Designing a minibinder for a phosphopantetheine-binding protein

The target is a phosphopantetheine-binding protein from Haliscomenobacter.

Target sequence: MAKKSKWTAEDRIIELIAWELNIPSSRINPHTDLVDDLYLDSVDKDLLIAKLESQFGVFLNQEQAAKIDTVRDASYFLQQNAA

Starting binder sequence: MSEIEKTKNEAISYLKELLKKLPESDTKARGFTESLINLLNQANSPEAAQTVKRLSEILKKFKKKSKFTEEEVKIIKKVIKRLDKLYELFEAAQ

Predicted structure:
Amino acid sequence: MAKKSKWTAEDRIIELIAWELNIPSSRINPHTDLVDDLYLDSVDKDLLIAKLESQFGVFLNQEQAAKIDTVRDASYFLQQNAA
Amino acid sequence: MSEIEKTKNEAISYLKELLKKLPESDTKARGFTESLINLLNQANSPEAAQTVKRLSEILKKFKKKSKFTEEEVKIIKKVIKRLDKLYELFEAAQ
């Protein structure tokens, strides 16, 4: 098991998702699928992604947003486009 | 003021009006409205065109899924109109 030594962008995203969905952050890890594991419908997923964009100050286009299935995907695109 | 800036500011103004009318308990709608305002304030160049289009489509889906009052729906339609126009303006500028 990998040990966490500090707060990461993935950790921040996990906490934001947990807070938004009102679930324990322990239920979320980088491989968690937003639809299959957290049971978001497409609209709820879109709203969640938009909130993450707002928090990171990032613009994602449709192609980028469509590639987001897991927490790790979200972290990748949000970090790659962060100012 | 450019037409892009005017259209953006109008959309933001309607979103702020919507935020005032939404119930405090509707944290999902209020949160999305705040996210749109923040993202639009950052939409300063034509590269944002596809993102603005995506946000318009999300708002359209959310309007259909949610139980908004008639007054809230009227405001949301005005926002959608401005987002669609903003997309066209950004596309024309590229």

Every structure and effect described here comes from computational prediction, and none is measured.

1. What does R54M do to the starting design, the first incumbent? Binder R54 forms a salt bridge with target E53, hydrogen-bonds to the L60 backbone and lies against Q62 and A65. Computed binding goes down sharply. Methionine only grazes target L60, Q62 and A65, and the binder shifts. Losing the positive charge beside E53 is a likely cause.

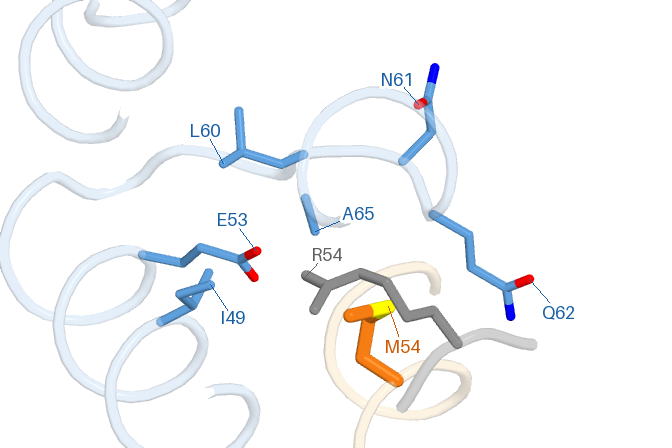
R54M near target E53, L60, Q62 and A65, with the old side chain gray, the new one orange and target residues blue. Each close-up shows one of several predicted models, with close polar atoms joined by dashes; the discussion ignores those that don't recur across predictions.

2. How does N38Q fare, given that binder N38 hydrogen-bonds to both the side chain and backbone of target S54? The variant ranks about level with the incumbent and is not kept. Glutamine loses the backbone bond but retains the other, and binder S35 gains a bond to S54, which may compensate.

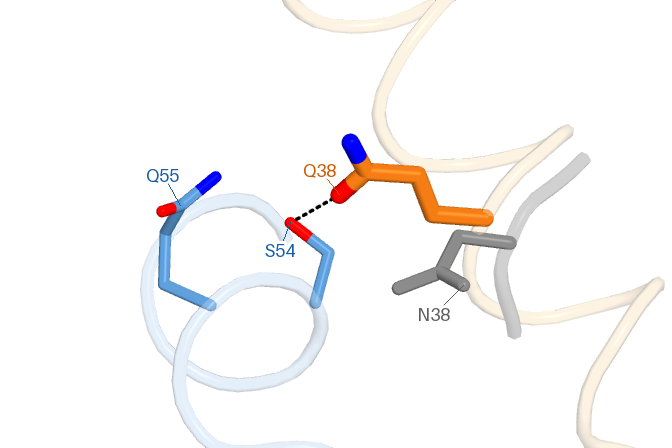
N38Q beside target S54 and Q55.

3. What happens with I58E, where the binder's isoleucine rests against target D46? The calculation strongly disfavors it. No reliable bound arrangement emerges, so new contacts cannot be described. A carboxylate placed against D46 would plausibly be repelled.

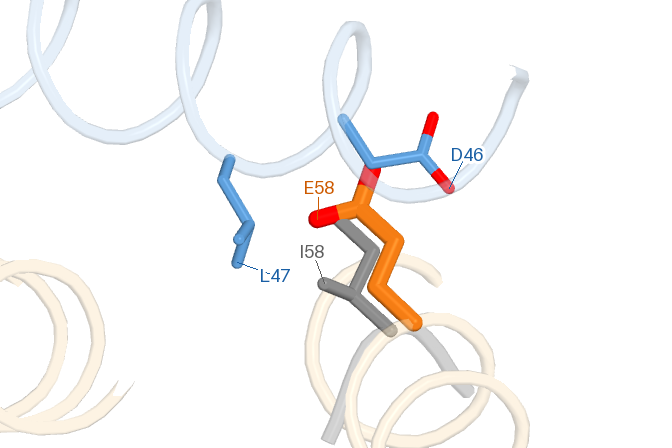
I58E beside target D46 and L47.

4. What is the effect of S35K, at a binder serine that only brushes target A50, K51 and S54? The variant ranks far worse, and its placement on the target is uncertain. Lysine may be too long for this space, and its charge may repel target K51.

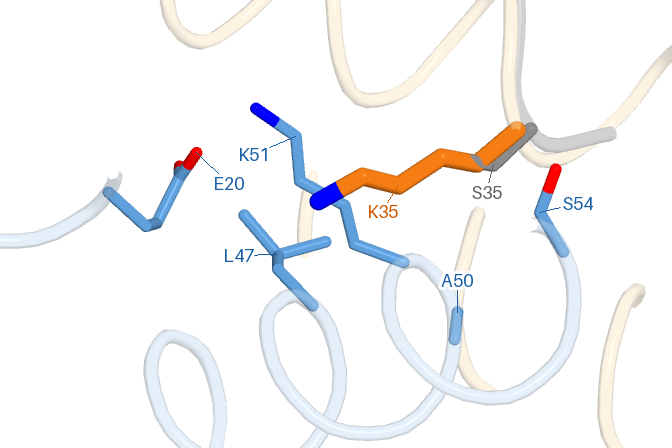
S35K overlaid on the incumbent's pose, near target L47, A50, K51 and S54.

5. How does R54K compare with the binder's arginine, which contacts target E53, L60, Q62 and A65? Computed binding is essentially unchanged, and R54 stays. The binder shifts, but lysine keeps the E53 salt bridge and leans on target F59. Together with R54M, this suggests that the charge matters more than arginine's other contacts.

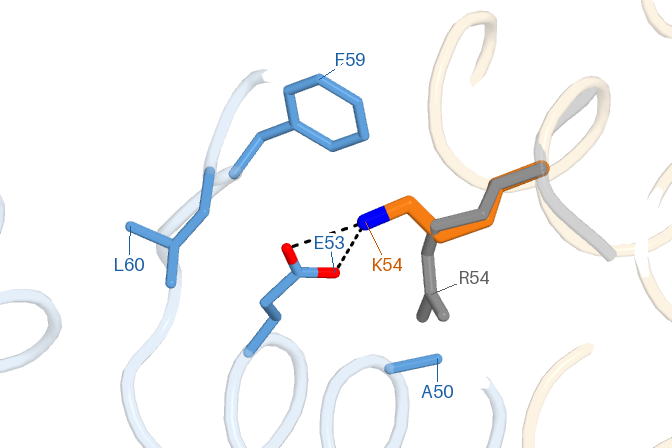
R54K near target A50, E53, F59 and L60, with the old binder overlaid on the new pose.

6. What follows from K65E, when binder K65 forms salt bridges with target D41 and D44 and lies against V43? The predicted effect is negative. Glutamate makes neither bridge and scarcely reaches V43, and the binder moves. This acidic patch on the target probably prefers a positive partner.

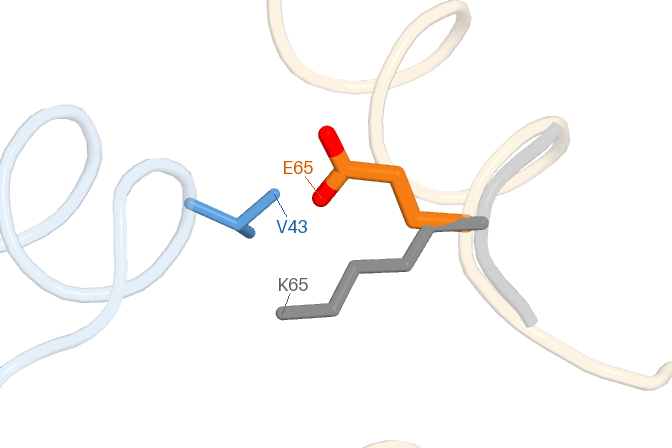
K65E beside target V43, with the old binder overlaid on the new pose.

7. What does K28Q do, given that binder K28 pairs with target D44 and rests on L47? The calculation has no real preference, so K28 remains. Glutamine hydrogen-bonds to D44 and still touches L47. A neutral polar group apparently serves here as well as a charge.

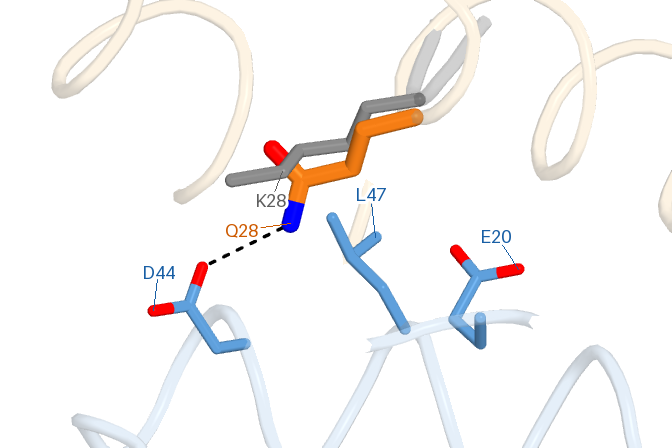
K28Q near target E20, D44 and L47.

8. How does K65I fare in place of the binder lysine that contacts target D41, D44 and V43? It is predicted to diminish binding. Isoleucine keeps the V43 contact, but both salt bridges disappear and the binder shifts. Since neutral and acidic replacements both rank worse, the lost bridges are the likely common cause.

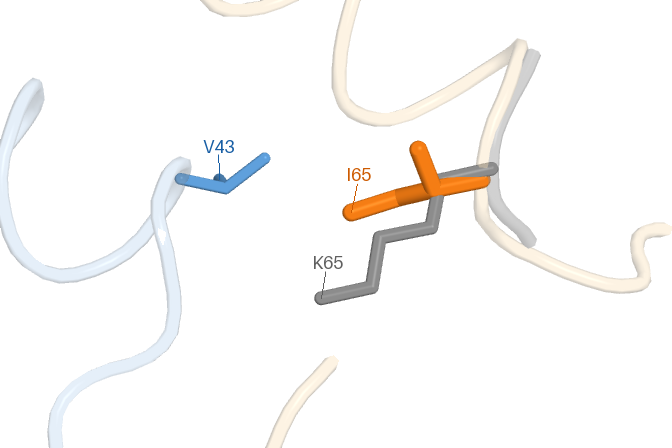
K65I beside target V43, with the old binder overlaid on the new pose.

9. What comes of Q42M, where the binder's glutamine lies against target G57 and F59? Computed binding goes up, and this variant becomes the incumbent. Methionine keeps both contacts and adds target V58, while binder A48 now reaches target F59 and binder Q50 reaches target N61. A flexible nonpolar side chain probably suits this hydrophobic loop better than an amide.

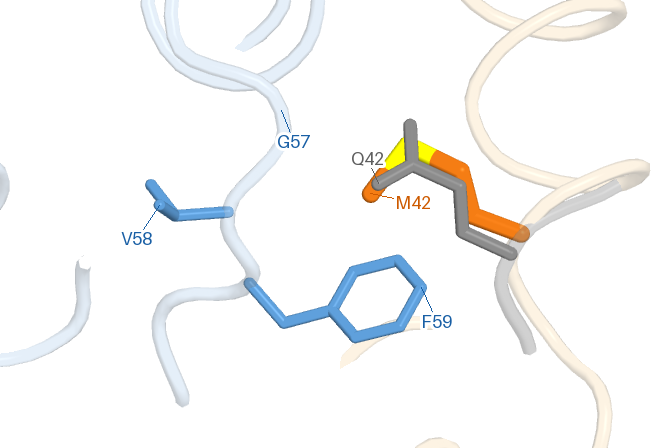
Q42M beside target G57, V58 and F59.

10. What does S35T do at the binder serine that lightly touches target A50, K51 and S54? The calculation favors it, so it joins Q42M in the incumbent. Threonine settles against target A50, as does binder L39, although binder F32 leaves A50 and binder R54 loses its bond to the target backbone. One extra methyl group seems to fill a space that may not accommodate lysine.

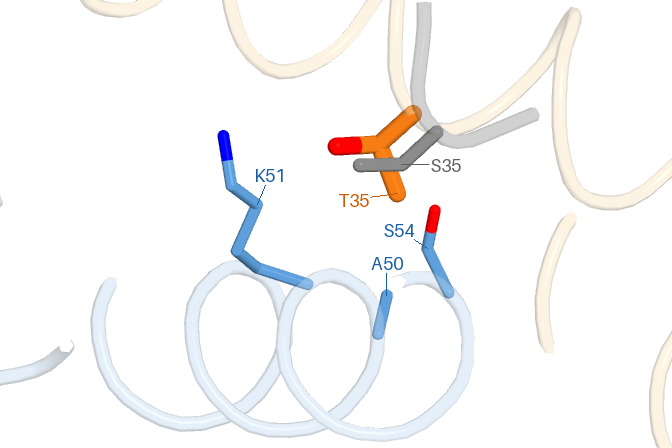
S35T near target A50, K51 and S54.

11. How does F32Y affect a binder ring that rests on target L47? The variant ranks far worse. Tyrosine still touches L47, but binder K28 loses that contact, binder T51 loses its bond to the target L60 backbone, and other contacts rearrange. The added hydroxyl may fit poorly, though the contacts do not explain so large a drop.

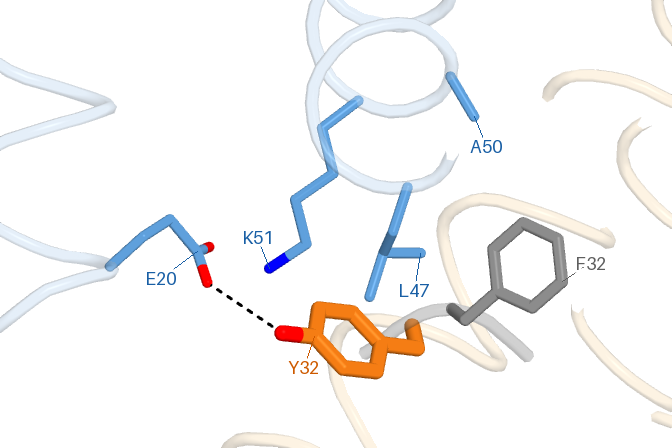
F32Y near target E20, L47, A50 and K51.

12. What happens with T51F, when binder T51 touches target F59 and hydrogen-bonds to the L60 backbone? The calculation disfavors it. The ring lies against target A50, E53 and F59, but the backbone bond is gone, and binder K28 loses target D44 and L47. The extra bulk probably disturbs more than it contributes.

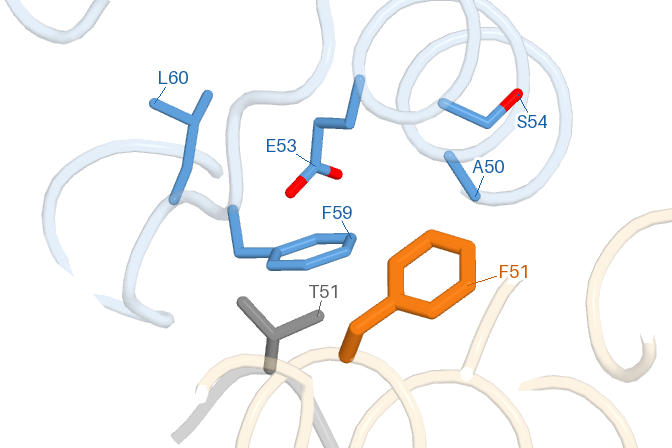
T51F near target A50, E53, S54, F59 and L60.

13. How does K28R compare with the binder lysine that contacts target D44 and L47? Computed binding goes down. Arginine keeps the D44 salt bridge but leaves L47, which both lysine and glutamine touch. Fit may therefore matter more than charge here, although R54K also loses this contact without a predicted cost.

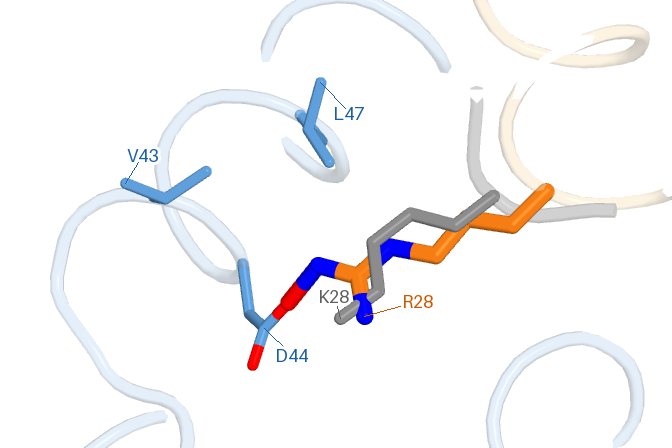
K28R near target V43, D44 and L47.

14. What is the effect of F32L on the binder phenylalanine that sits against target L47? The predicted effect is negative, though milder than for tyrosine. Leucine still touches L47, yet the same surrounding contacts are lost as with F32Y. Phenylalanine's particular shape may help hold its neighbors in position.

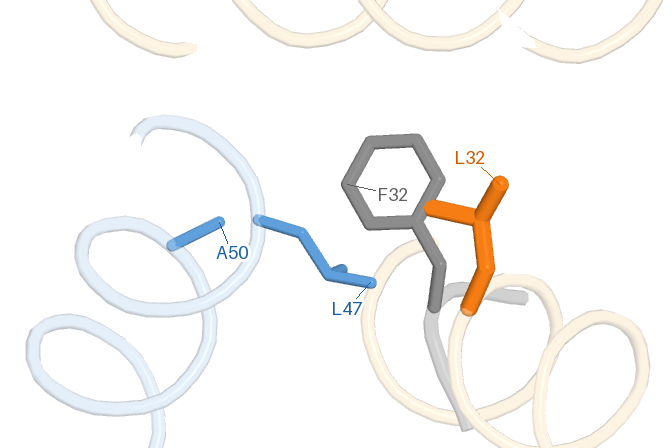
F32L beside target L47 and A50.

15. What does A48Q do in the binder's loop, where alanine touches target F59? It is predicted to boost binding and enters the incumbent alongside Q42M/S35T. Glutamine stays on F59, binder A43 returns to that ring, and binder T51 and R54 regain contacts with target L60. Binder L39 loses target A50, and binder M42 loses target V58. The longer side chain may seat the loop better around F59.

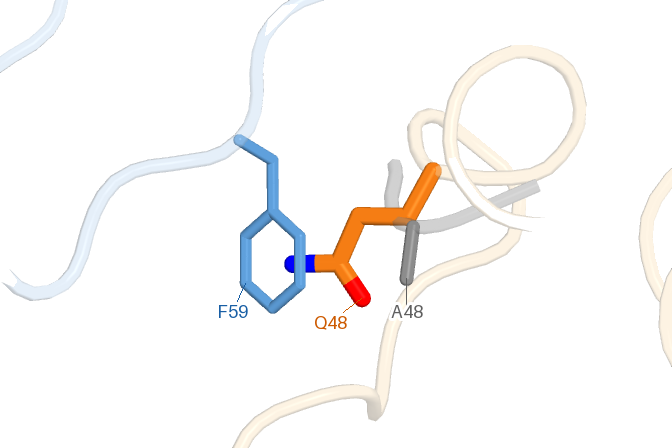
A48Q beside target F59.

16. How does Q50E fare, given that binder Q50 lies against target N61? Computed binding holds roughly steady, and the mutation is not carried forward. Glutamate makes the same contact, suggesting that this spot tolerates either an amide or an acid.

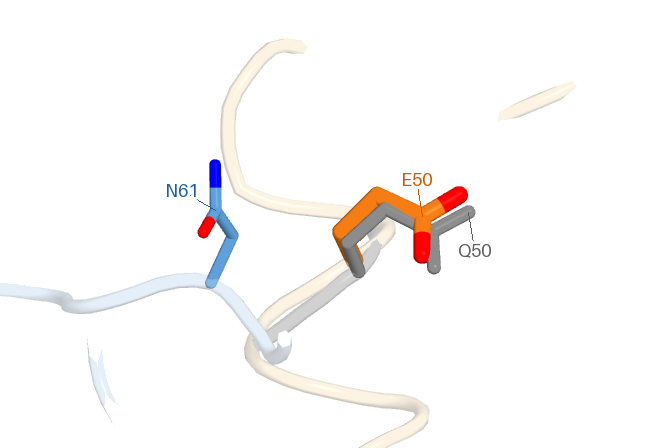
Q50E beside target N61.

17. What comes of E57N, at a binder position with no consistent target contact? The variant ranks about the same, so the incumbent stands. Asparagine makes no lasting contact either, which probably explains the indifference.

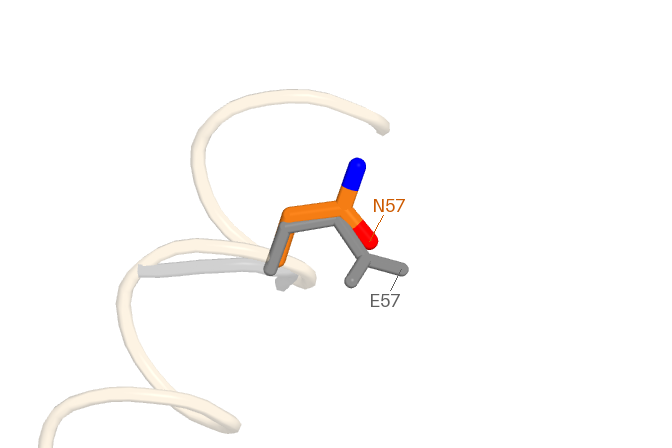
E57N, with no target residue close enough to be drawn.

The best design overall carries S35T/Q42M/A48Q. It ranks far better than the starting binder, and its interface is predicted with confidence.

Final binder sequence: MSEIEKTKNEAISYLKELLKKLPESDTKARGFTETLINLLNMANSPEQAQTVKRLSEILKKFKKKSKFTEEEVKIIKKVIKRLDKLYELFEAAQ

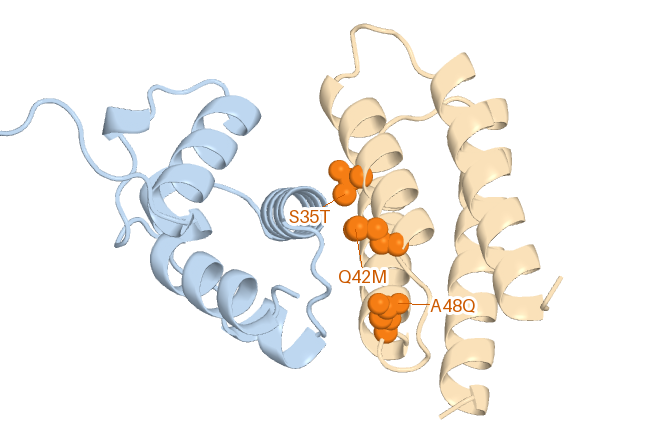
The final complex, with the target pale blue, the binder pale orange and the side chains that differ from the start as orange spheres.

The predictions favor a binder that meets the target's acidic residues with positive charge. Binder position 54 takes arginine or lysine opposite target E53, and position 65 prefers lysine opposite target D41 and D44. Binder position 28, also near D44, accepts lysine or glutamine but ranks worse with arginine.

They also favor closely fitted packing. On the target's helix, L47 is best met by binder F32, A50 by the compact binder T35, and D46 by binder I58. Target F59 gathers binder L39, M42, A43, Q48 and T51, with methionine preferred over glutamine at 42 and glutamine over alanine at 48. Binder T51 also supplies a hydrogen bond to the target L60 backbone. Binder positions 38, 50 and 57 tolerate the polar replacements tried.

The changes to avoid, according to the calculation, are removing the binder's positive charge at 54 or 65, placing an acid at 58, introducing lysine at 35 or phenylalanine at 51, and replacing F32 with tyrosine or leucine.